The surface this binder covered was a mostly helical patch on a DUF479 domain-containing protein from Flavobacteriales, where aromatic and aliphatic side chains lay among charged ones. The binder was a 65-residue minibinder that rested its second helix across the patch, with the first and third helices on either side. All structures and binding effects here were computed rather than measured, so they may be mistaken.

Target sequence: MNFLGHLYFSKNDHDLMIANLFGDSVKGKKYLQYSKKIQEGVLLHRKIDYYIDNHPSVKSLRLKLYNELPKVAGIAIDLYFDHLLAIYWNRYHDKPFELFLEDFYNFRSHFEQELGHDFSIFLNRLRTKQWINHYPTFYGLEKLSWGVSNRISFENNLHLAPKVFKKNNHEIEAVFFDFMQDAKEDLA

Starting binder: MSERARRHFDRFLAWARREGYRNIGDLSAVLIQFAVMDFVDDEGADEAEARAFYQAIVRYAEENR

A model of the two together, with the target as the first chain:
Amino acid sequence: MNFLGHLYFSKNDHDLMIANLFGDSVKGKKYLQYSKKIQEGVLLHRKIDYYIDNHPSVKSLRLKLYNELPKVAGIAIDLYFDHLLAIYWNRYHDKPFELFLEDFYNFRSHFEQELGHDFSIFLNRLRTKQWINHYPTFYGLEKLSWGVSNRISFENNLHLAPKVFKKNNHEIEAVFFDFMQDAKEDLA
Amino acid sequence: MSERARRHFDRFLAWARREGYRNIGDLSAVLIQFAVMDFVDDEGADEAEARAFYQAIVRYAEENR
């Protein structure tokens, strides 16, 4: 999943949310050099990514979308699921979407200095630009898809992911609901 | 590259230097993603302009390695 999914599965713990987002940049055993909360967040990040990649319905959907989104179907599904999580937010969380994000953007962790310059800049831009607030809109999905497409090092058609979403909307939503039903219990 | 893309690239470059990056190639992939999303958001860029902006980042990083 993208940023919103990682925030959602961080157990309403704002420290864990920040540590989870940091986990994207931490490879291999390098997480062992950090404090306990940061290690927890890095491992949670990897658990979420592993869980979605290996979910039976997600694997089936990935194969189905491969013809339209070769090499990037899994990445597209991560974007679709954050988009759908934002649309259907009230089904999965008691706090309103905008308030949940506001609370996250305003929170400051005591360990943020540990996370380095690049992550500090990333977190500051995420907080000030508030791109996640646009995730429930189709424009937000387009912007995200175009941004991610252009940072991938190989030739790809991820910029077409929004059109593929529209074409397959019903099936993608059905897989999302099935995934979230399982993930709510398994990632709790 | 369009005039909008070139202006936004110049602003992005100035920002990166203020943040202490001597080479745009030192920026993480996610910060580059954010720059593209900013360009789309702030300038109303379409897909082709977003791609040209990214290509300008890559070209600059290669030339200033």

Every substitution was in the binder, and residues numbered above 100 belong to the target.

The first candidate was V40A, and when it was modeled, the complex was stabilized. V40, in helix 2, had touched the target's Y139, K143 and W146, with a backbone hydrogen bond to Y139. Alanine kept only K143 and W146, and binder D41 lost its salt bridge to K143. However, binder A29 now reached R151, M37 reached G147 and D41 reached W131, so the helix may have settled more comfortably without the branched valine. This became the running best.

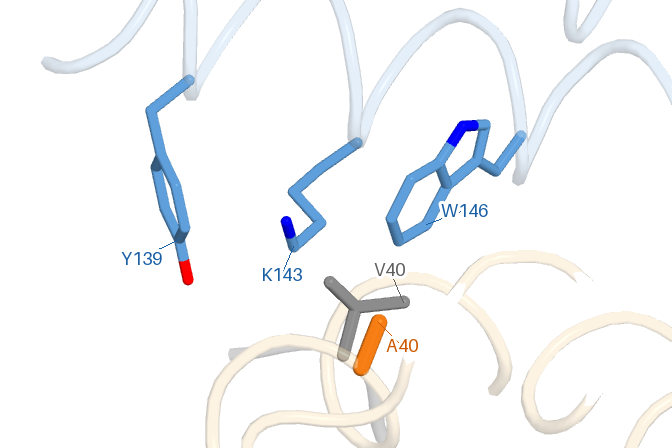
V40A beside target Y139, K143 and W146, with the old side chain in gray, the new one in orange and target residues in blue. Here and below, any dashes link polar atoms that lie close in one sampled model; some don't hold up in repeat predictions, and the text doesn't count them.

With M37F in place, the binder was predicted to bind far worse. M37, in the middle of helix 2, had nestled among W131, K143, L144 and G147, whereas the phenylalanine variant could not be placed reliably on the target. A flexible methionine can probably follow a recess that a rigid ring cannot.

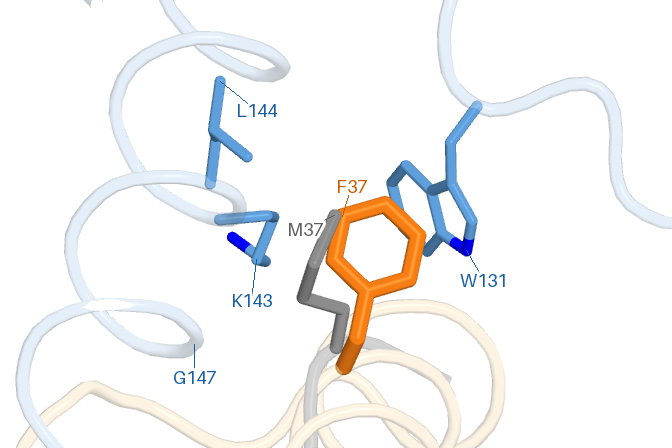
M37F laid onto the earlier design's pose, with target W131, K143, L144 and G147.

Once E47Y was introduced, the modeled interaction strengthened greatly. The glutamate in helix 3 had lain against W146 and H159. Tyrosine kept both and added a hydrogen bond to S149, while binder R51 gained one to N150. An aromatic ring likely suited those two ring-shaped neighbors better than a carboxylate did. The running best now carried V40A+E47Y.

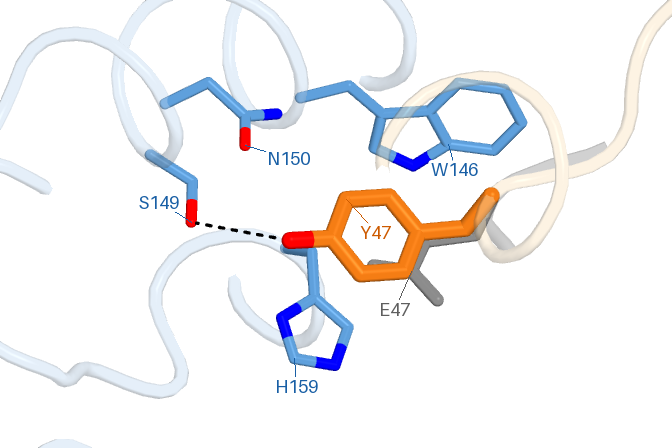
E47Y with target W146, S149, N150 and H159.

F34Y severely compromised predicted affinity. F34, in helix 2, had sat among the target's F3, F122, R125 and W131, and with tyrosine no dependable binding arrangement emerged. The only addition was a hydroxyl, which may have been costly to bury in such greasy surroundings without a good partner.

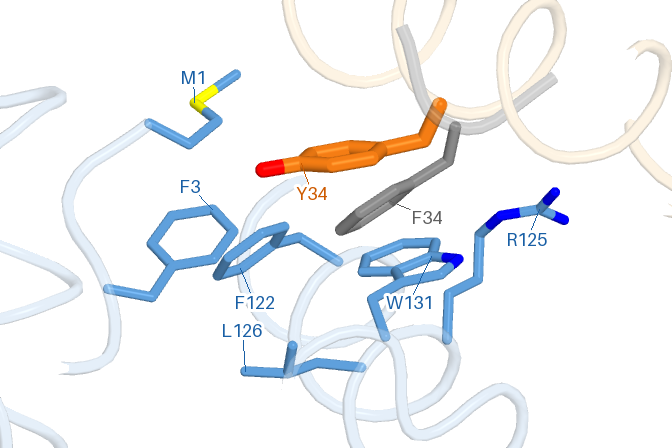
F34Y with target M1, F3, F122, R125, L126 and W131.

The sequence containing Y47M was predicted to bind far more loosely. Methionine offered neither the flat ring that had met W146 and H159 nor the hydroxyl for S149, and the binder's placement became uncertain. Together with the glutamate result, this suggested that removing a charge was not enough to explain tyrosine's advantage.

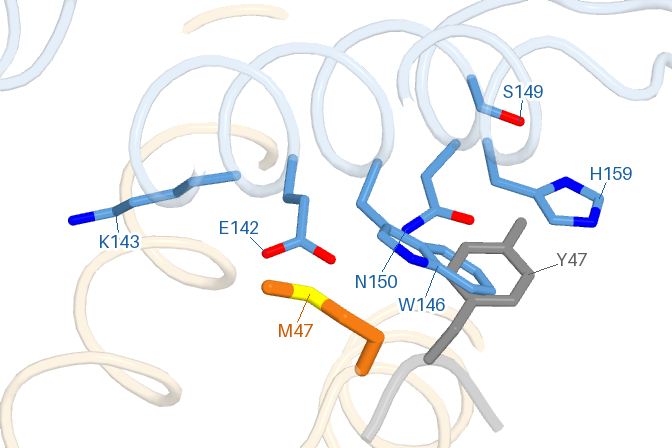
Y47M with target E142, K143, W146, S149, N150 and H159.

With Q33W introduced, computed affinity fell sharply, and no convincing complex was found. Q33, in helix 2, had lain along G147, V148 and R151 and hydrogen-bonded to R151. Tryptophan lacks the amide oxygen that can accept a bond from arginine, and it was probably too bulky for so close an approach to the target's helix.

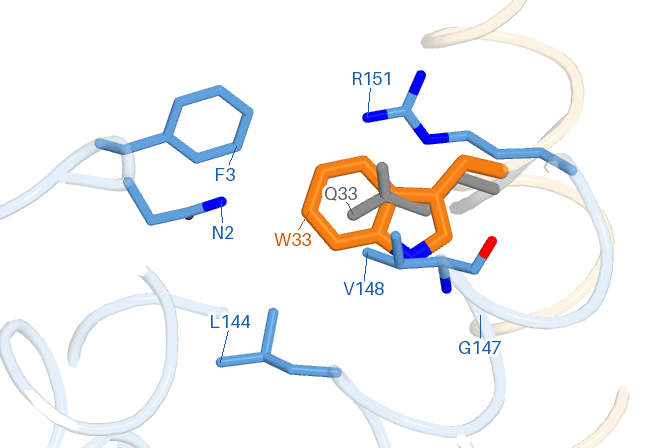
Q33W with target N2, F3, L144, G147, V148 and R151.

When D46K was modeled, the complex was destabilized. This loop position only grazed W146 with either side chain, and the one contact lost was a distant one, between binder Y21 and H117. The local contacts did not explain the result.

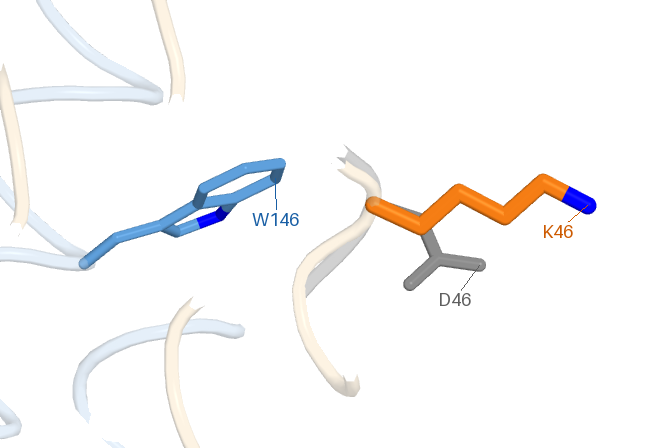
D46K near target W146.

With S28P in place, the binder was expected to bind better. The serine, in the loop leading into helix 2, had hardly reached D118, whereas proline rested against it. Proline also restricts the backbone and often suits the start of a helix, so it may have steadied this junction. The running best became V40A+E47Y+S28P.

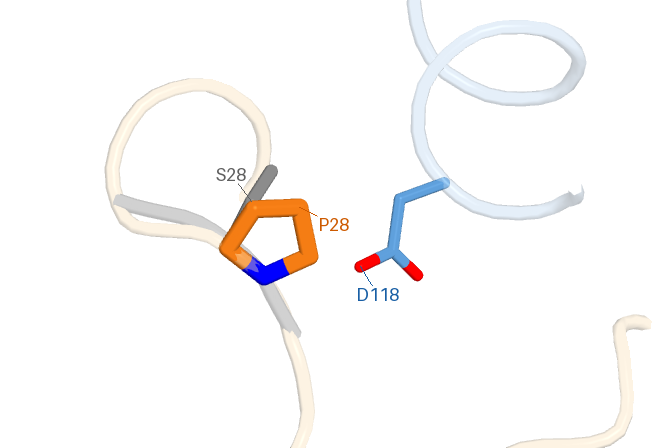
S28P beside target D118.

Once A40Y was introduced, the predicted interaction persisted about as before. Tyrosine kept alanine's contacts with K143 and W146, reached Y139 and E142, and hydrogen-bonded to E142. Binder V36 also met W146, G147 and N150. In exchange, M37 lost G147, and D38 lost its contact with K129 and its hydrogen bond to W131. The gains and losses apparently canceled, and alanine stayed.

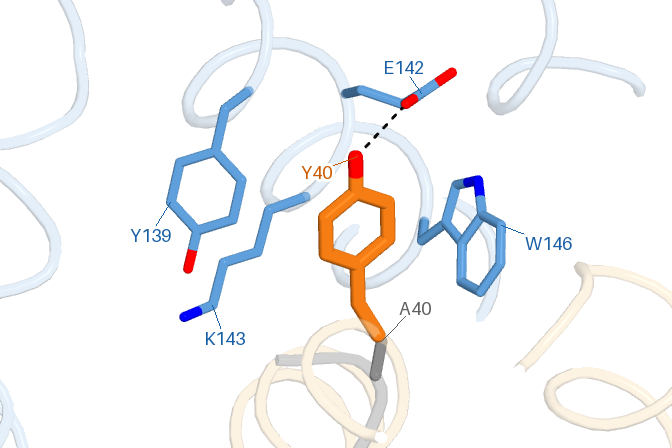
A40Y with target Y139, E142, K143 and W146.

A40L heavily compromised modeled affinity. Leucine touched the same K143 and W146 as alanine. Binder D38 and D41 gained salt bridges, to K129 and K143 respectively, but V30 lost R151 and M37 lost G147. These shifts did not clearly account for so large a drop. Since tyrosine had been tolerated, size alone was not the explanation. Branched aliphatic side chains such as valine and leucine may fit poorly here, while tyrosine could offset its bulk with extra contacts.

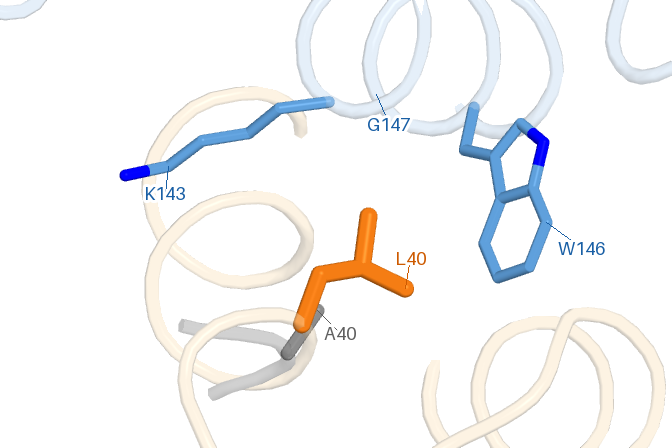
A40L with target K143, W146 and G147.

The sequence containing Y21S was computed to bind much more loosely. From the loop after helix 1, Y21 had covered H117 and I121 and hydrogen-bonded to D118. Serine made no lasting contact with the target. It still had a hydroxyl, but presumably needed the ring both to bring that group within reach and to cover the surface beneath.

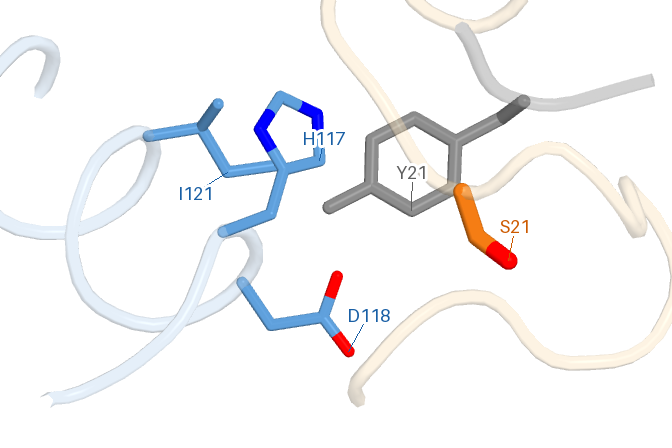
Y21S with target H117, D118 and I121.

With Y54H introduced, predicted affinity held roughly steady. In helix 3, histidine did what tyrosine had done, leaning on N150 and hydrogen-bonding to its backbone. Either ring with a hydrogen bond donor seemed adequate, and the running best kept tyrosine.

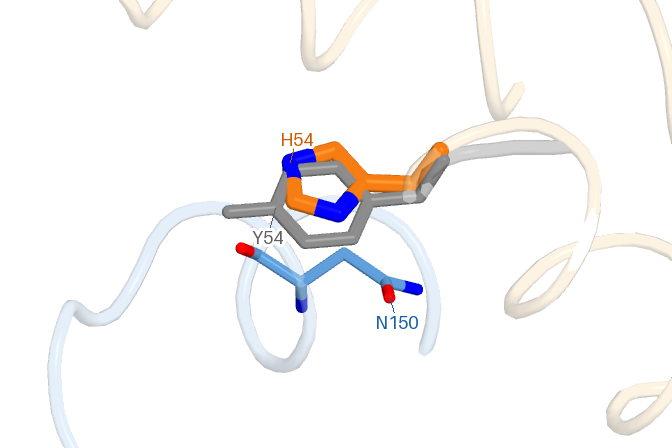
Y54H beside target N150.

When D42K was modeled, the complex was essentially unaffected. D42, in helix 2, had only skimmed K129, and lysine put a like charge near it. Meanwhile, binder D38 gained a salt bridge to K129 and F34 reached L126. Those gains may have offset the repulsion, or the two flexible lysines may have had room to avoid each other. The substitution was not kept.

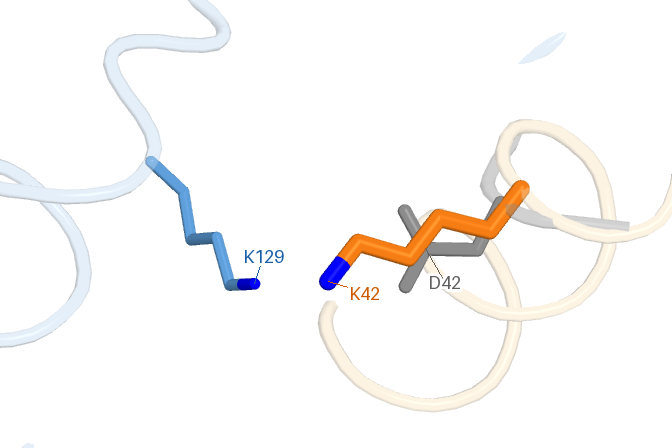
D42K near target K129.

With M37H in place, the binder was expected to bind much worse. Histidine retained W131 and K143 but lost methionine's contacts with L144 and G147, and binder Y47 lost its hydrogen bond to S149. Both a polar and a nonpolar ring had now fared badly here, which pointed to methionine's slender, flexible shape as the useful feature.

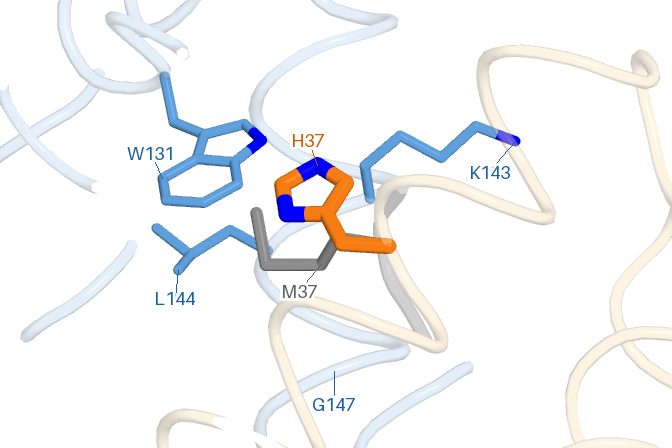
M37H with target W131, K143, L144 and G147.

Once F34W was introduced, the modeled interaction remained about as strong. Tryptophan kept the target's F3, F122 and R125 and added L126 and W131. There were other small gains, but binder A29 and V30 lost R151 and L31 lost F122. The site evidently had room for a larger ring, so tyrosine's trouble more likely came from the position of its hydroxyl than from bulk. Phenylalanine stayed.

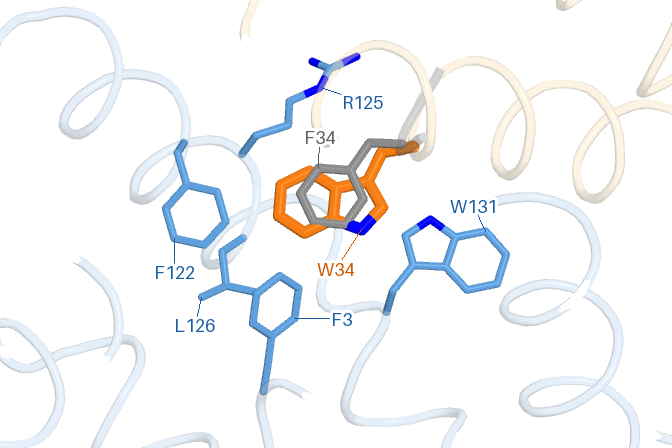
F34W with target F3, F122, R125, L126 and W131.

V30F compromised predicted affinity. Early in helix 2, valine had touched F122 and R151. Phenylalanine kept F122 but traded R151 for D118. Although binder D42 gained a salt bridge to K129, L31 lost F122, D41 lost its nonpolar contact with Y139, and Y47 lost its hydrogen bond to S149. Such scattered losses suggested that the ring had nudged the whole binder out of position.

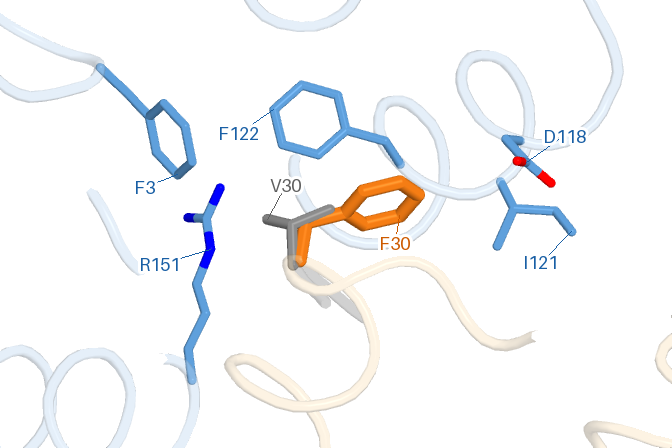
V30F with target F3, D118, I121, F122 and R151.

The best design overall carried V40A+E47Y+S28P. It was predicted to bind far better than the starting binder, and its interface was modeled with confidence.

Final binder: MSERARRHFDRFLAWARREGYRNIGDLPAVLIQFAVMDFADDEGADYAEARAFYQAIVRYAEENR

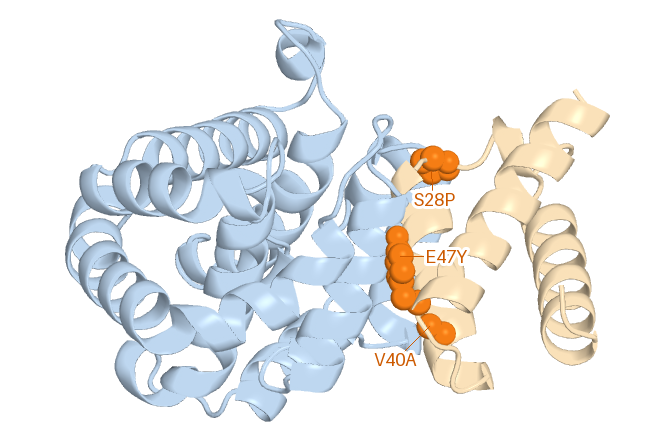
The whole final complex, with the target in pale blue, the binder in pale orange and the side chains that differ from the start as orange spheres.

The predictions favored a closely fitted helix 2 with a tyrosine anchor on either side. In that helix, they preferred compact valine at 30 against F122, glutamine at 33 bonded to R151, phenylalanine or tryptophan at 34 by the target's F3 and F122, and methionine at 37 between W131 and L144. Alanine suited position 40, with tyrosine about equal. On one flank, binder Y21 covered H117 and I121 and bonded to D118, with proline favored nearby at 28. On the other, binder Y47 met W146, H159 and S149, while either tyrosine or histidine served at 54 against N150.

The changes to avoid, by these predictions, were phenylalanine at 30, tryptophan at 33, tyrosine at 34, rings at 37, valine or leucine at 40, lysine at 46, and loss of the tyrosine at 21 or 47. Extra salt bridges to K129 or K143 did not by themselves signal a better design, and preserving the fit of the central helix appeared to matter more.